User: How does this starting minibinder sit on its target, a CBS domain-containing protein from the Patescibacteria group?

Target: MTDIFVKDVMVKEVVSVQPDTPLLKAAQIIMEHNFDGVPVVDKENKLVGILTEYNLIEKSSSIHLPTFQKILENLKVLKQDSAEFQKEVKEVSALKVKDVMNNDPLTLAPEASFEEMIKTFREHHRVNPIPVIDKDKKVIGVVSRFDVLKPLQLLNKKL

Starting design: MSIPERRKALIKEVNRLYFEEYRVFIARADKSGGGEAERLLEQAERVIDRMFDAFDRVLELERRL

Modelled complex:
Amino acid sequence: MTDIFVKDVMVKEVVSVQPDTPLLKAAQIIMEHNFDGVPVVDKENKLVGILTEYNLIEKSSSIHLPTFQKILENLKVLKQDSAEFQKEVKEVSALKVKDVMNNDPLTLAPEASFEEMIKTFREHHRVNPIPVIDKDKKVIGVVSRFDVLKPLQLLNKKL
Amino acid sequence: MSIPERRKALIKEVNRLYFEEYRVFIARADKSGGGEAERLLEQAERVIDRMFDAFDRVLELERRL
Repeated sequence: MTDIFVKDVMVKEVVSVQPDTPLLKAAQIIMEHNFDGVPVVDKENKLVGILTEYNLIEKSSSIHLPTFQKILENLKVLKQDSAEFQKEVKEVSALKVKDVMNNDPLTLAPEASFEEMIKTFREHHRVNPIPVIDKDKKVIGVVSRFDVLKPLQLLNKKL
Repeated sequence: MSIPERRKALIKEVNRLYFEEYRVFIARADKSGGGEAERLLEQAERVIDRMFDAFDRVLELERRL
């Protein structure tokens, strides 16, 4: 484990969104891909925030609306348009990623050790995932708590 | 149990904690509101602590091999 770096376990094909992306669109991306969250980038792919499952759960609770998961499920099955449901969709449809995102996310360099990654996840229970950025702050990868498990699976395959 | 067998059992426990407890609490929190969502998130946090405790024991057994 001592010679494993973040770049060895990170997901390199990053799906990201922009600050002005409609919030429901970003929530749909997270749900459909089973992501823990997505980086928020500007037009030059520089990191400006992160939108996570925690952000979505906390926002829906603070504004007393159905969770974004339930709203998306109702839209997916074309459930009937009650006046109450339409009012909920309208209010949520006005939100943008920047209204909900963490705008000061923790980050890792690709050269950071595996141990630094573990320590970050252990010490920050509501930090998941973590963007991996280069020296120009461009997003080059993402690590999640699931990626902590990858080296254990490789050890289990010895013999 | 041998050290390799104990390591294998602990790795299975780490996976169980992640998939069968942590992800389940998060999925339930995502469908709940208010205080219930926060309570479920707190339960997920405690599973994370247990997951890393089991992870540490896997690493300890790995060093002994």

Expert: It lays two helices across the target. Binder I11, V14 and F55 cover a largely nonpolar patch around target L152, while Y18, Y22 and I48 surround target R145. Further along, binder I26, A29 and L41 cover target Y54 and I57. All structures and outcomes here are computed predictions, untested by experiment.

User: Take that design as the parent. What does L41A do?

Expert: L41A makes it much less likely to bind, by the model. Binder L41, on the second helix, rests against target Y54, I57 and R126, and with alanine no reliable bound arrangement emerges. A methyl group is probably too small to fill that space.

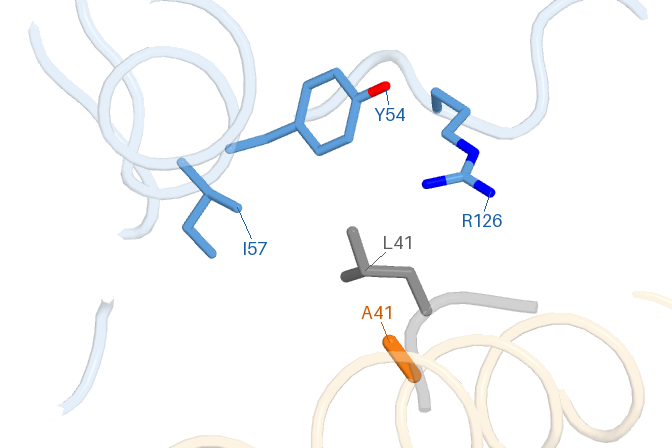
L41A beside target Y54, I57 and R126, with the old side chain gray, the new one orange and target residues blue. Throughout, dashed lines are the polar contacts of just the one model drawn; the text counts only contacts that most of the models share.

User: And F55I, on the same helix?

Expert: With F55I, the design is predicted to bind far more tightly, and it becomes the parent. Phenylalanine touches target F114, I118, V148 and L152. Isoleucine keeps only I118 and L152, while binder R7 gains contact with target L155. The smaller nonpolar side chain may let the helices settle better.

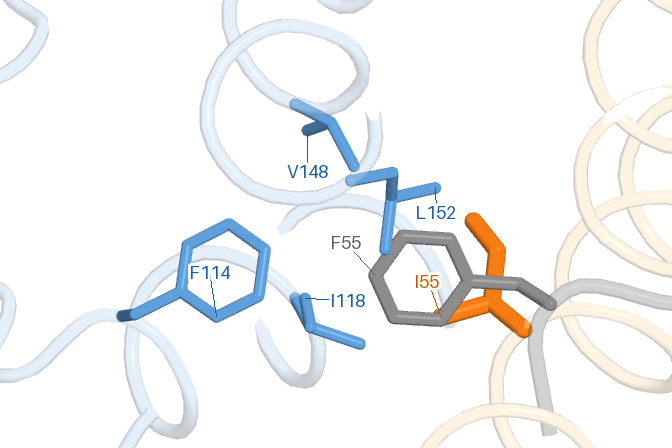
F55I among target F114, I118, V148 and L152.

User: What about nearby D53Q?

Expert: D53Q leaves predicted binding about the same, so the parent stays. Aspartate forms a salt bridge with target R122, whereas glutamine has no lasting partner. That bridge seems dispensable.

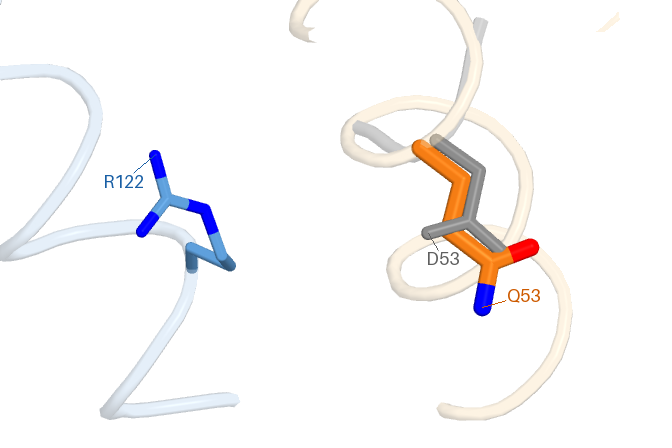
D53Q with target R122.

User: How does Y22R fare on the first helix?

Expert: The Y22R variant is expected to be a weaker binder. It trades tyrosine's hydrogen bonds to target Y54 and R145 for a salt bridge with target E53. Binder E45 also loses its bridge to target R126, and binder E38 approaches the like-charged target E58. These shifts may outweigh the new pairing.

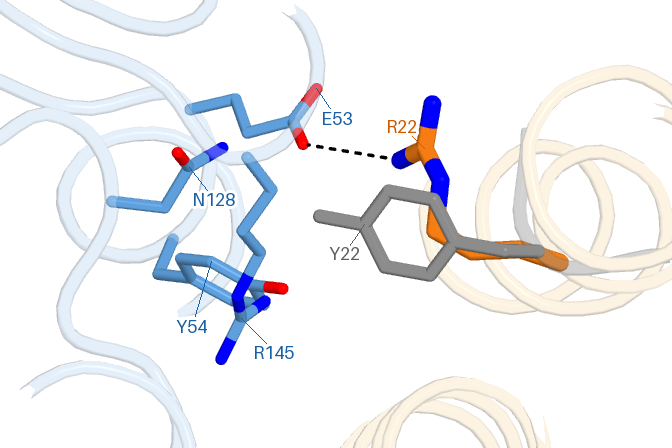
Y22R amid target E53, Y54, N128 and R145.

User: Suppose L41H and I55K come together.

Expert: By the model, that pair is far less likely to bind. Leucine's contacts with target Y54, I57 and R126, and isoleucine's with I118 and L152, give way to a complex too uncertain to interpret. Both mutations put polar groups at nonpolar contacts, a plausible cost, though their effects cannot be separated.

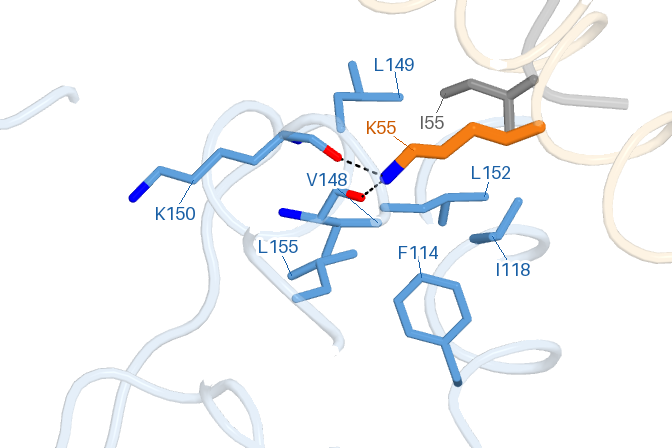
I55K with target residues including I118, V148 and L152.

User: What happens with I11H plus A29L?

Expert: Together they are expected to give a much weaker binder. In the parent's first helix, I11 meets target L152 and N156, and A29 meets target I57. The variant finds no convincing placement. Histidine may be too polar, leucine too bulky, or both.

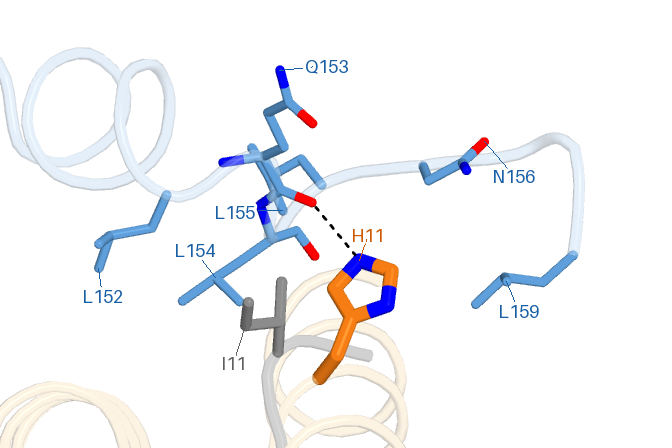
I11H near target L152, Q153, L155 and N156.

User: What about Y22D with D53K?

Expert: That variant is predicted to bind far more weakly. Tyrosine's hydrogen bonds to target Y54 and R145 disappear, as does aspartate's bridge to target R122, and neither replacement finds a lasting partner. Since D53Q is tolerated, Y22D may be the main cost, but reversing the charge at 53 could also matter.

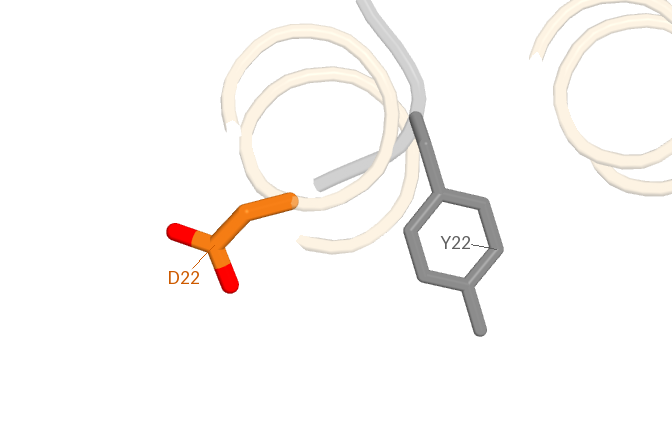
Y22D, with the old binder overlaid on the new pose and no target residue close enough to draw.

User: And R7I, near the start of the first helix?

Expert: The R7I design is predicted to bind more tightly and becomes the parent, retaining F55I. Arginine touches target L155 and hydrogen-bonds to its backbone. Isoleucine lies against both L155 and L159, and probably suits those leucines better. Binder K8 also gains hydrogen bonds to the target backbone at N156 and L159, as does binder E62 at M1.

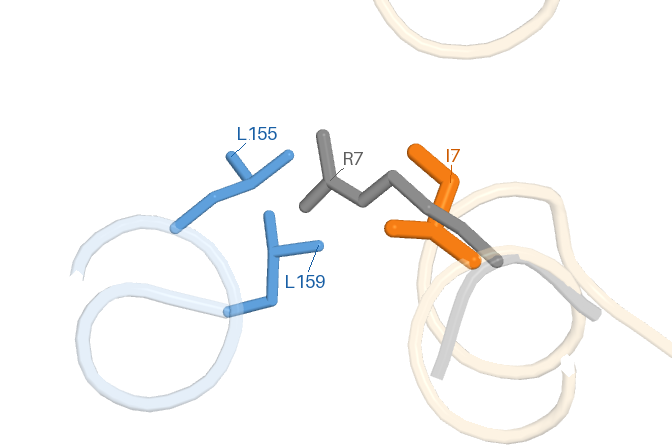
R7I beside target L155 and L159.

User: What does A29N do?

Expert: A29N makes the design less likely to bind, by the model. Alanine sits against target I57, which asparagine only grazes, and binder R23 loses its salt bridge to target E53. A larger, polar group seems to unsettle this end of the first helix.

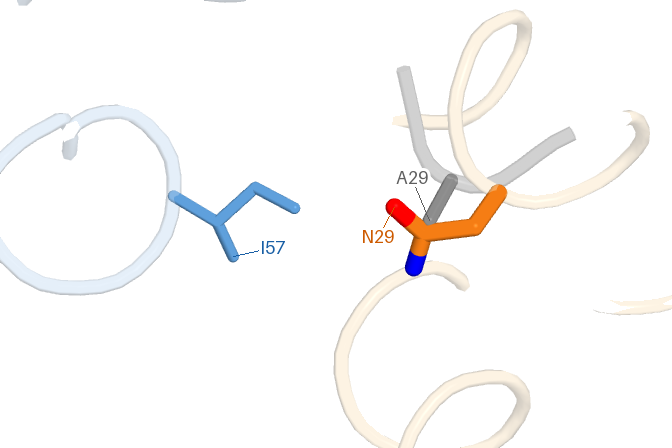
A29N with target I57.

User: How about F19E with A29R?

Expert: This pair is predicted to bind more weakly. Binder F19 covers target F146 and L149, while glutamate settles against nothing. Arginine at 29 leaves target I57 for M31, a hydrogen bond to N34 and a salt bridge with E53. The lost nonpolar cover may outweigh those gains, but this step isolates neither mutation.

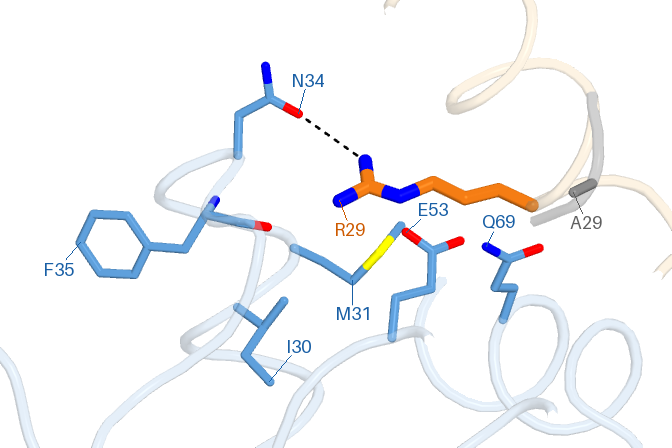
A29R near target M31, N34 and E53, with the old binder overlaid on the new pose.

User: And Y22N with K31Y?

Expert: The expected result is a weaker binder. Binder Y22 hydrogen-bonds to target Y54 and R145, and binder K31 touches target Q69 and makes a backbone hydrogen bond with K70. Neither replacement keeps a stable partner, and binder F19 comes away from target F146 and L149. Either mutation could be responsible.

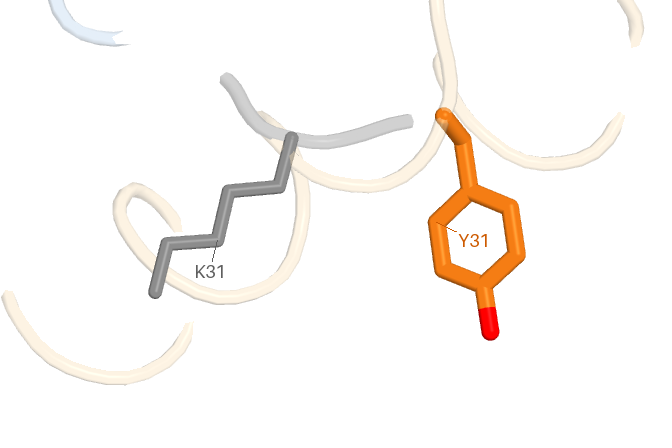
K31Y, with the old binder overlaid on the new pose and no target residue near enough to show.

User: What does E38Y do on the second helix?

Expert: By the model, E38Y is about as likely to bind as the parent, which stays. Glutamate's salt bridge to target R126 gives way to tyrosine resting on target E58 and S61, apparently an even trade.

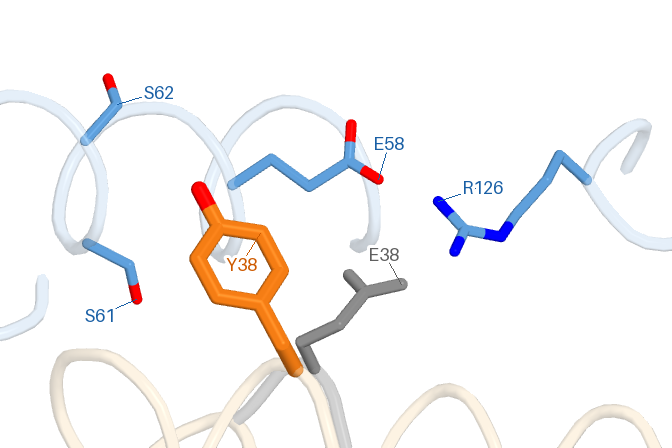
E38Y among target E58, S61, S62 and R126.

User: Suppose D30R and I48D are combined, one on each helix.

Expert: The combination is expected to be a stronger binder and becomes the parent. Arginine at 30 keeps the contact with target I57 and exchanges a backbone hydrogen bond to T67 for a salt bridge with E53. Aspartate at 48 still touches target H125 and R145, and adds a salt bridge to R145. Both complement target charges, which probably helps, though neither can be credited alone.

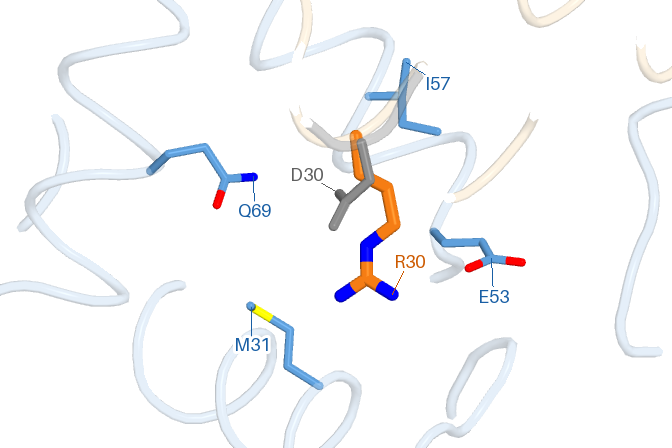
D30R near target M31, E53, I57 and Q69.

User: How does Y18E fare on the first helix?

Expert: With Y18E, the design is predicted to bind more weakly. Tyrosine lies across target R145, F146 and L149. Glutamate gains a salt bridge to R145 but loses F146, and binder R23 loses its bridge to target E53. The ring's coverage seems worth more than another charge pair.

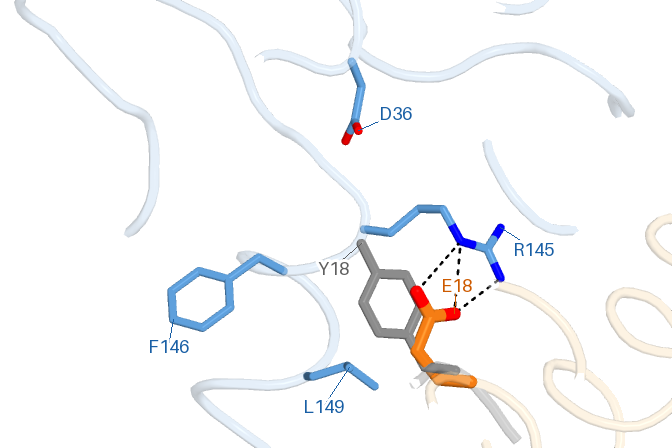
Y18E beside target D36, R145, F146 and L149.

User: And I11W?

Expert: Predicted binding hardly changes with I11W, so it is not kept. Isoleucine touches target L152, L155 and N156, while tryptophan reaches L149, L152, Q153 and N156. There appears to be room for a larger nonpolar group, but no benefit.

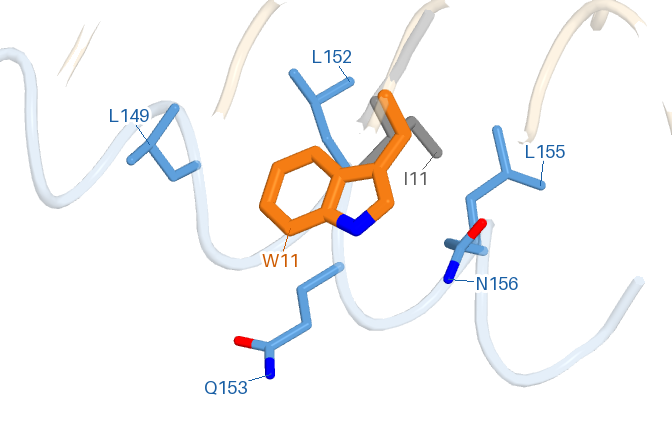
I11W among target L149, L152, Q153, L155 and N156.

User: What about Y22H?

Expert: Y22H is expected to bind about as well as the parent, which stays. Here tyrosine hydrogen-bonds to target Y54 and leans on R145, while histidine only brushes them. Binder N15 gains a hydrogen bond to target Q153, but the contacts do not clearly explain the tolerance.

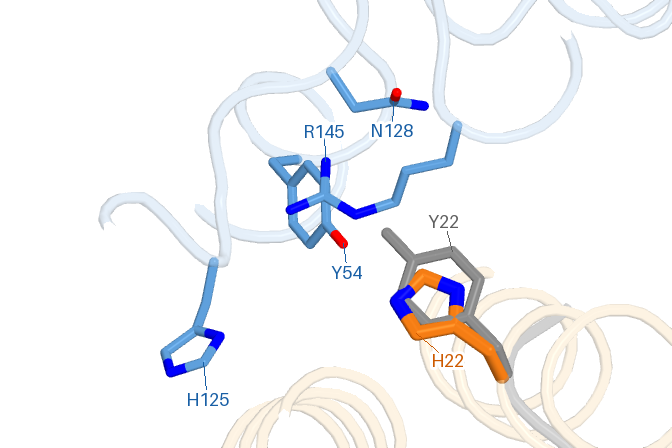
Y22H amid target Y54, H125, N128 and R145.

User: Which design ranks best overall, and what does this target want?

Expert: The best carries R7I, D30R, I48D and F55I, and is predicted to bind far more tightly than the start.

Final design: MSIPERIKALIKEVNRLYFEEYRVFIARARKSGGGEAERLLEQAERVDDRMFDAIDRVLELERRL

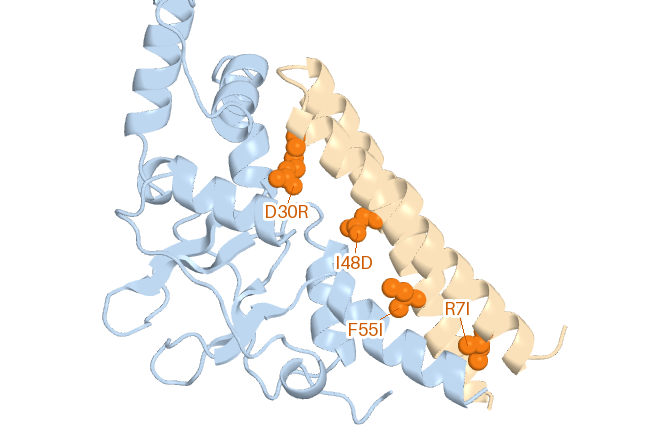
The final complex, with the target pale blue, the binder pale orange and side chains that differ from the start as orange spheres.

The predictions favor nonpolar contacts of the right size: leucine at 41 against target Y54 and I57, isoleucine rather than phenylalanine at 55 against I118 and L152, and isoleucine at 7 against L155 and L159. They also favor keeping rings at binder 18, 19 and 22 and a small alanine at 29, while 11 accepts isoleucine or tryptophan. Arginine at 30 and aspartate at 48, facing target E53 and R145, are favored together. Avoid shrinking binder L41, enlarging A29, or giving up an aromatic contact just to gain a salt bridge.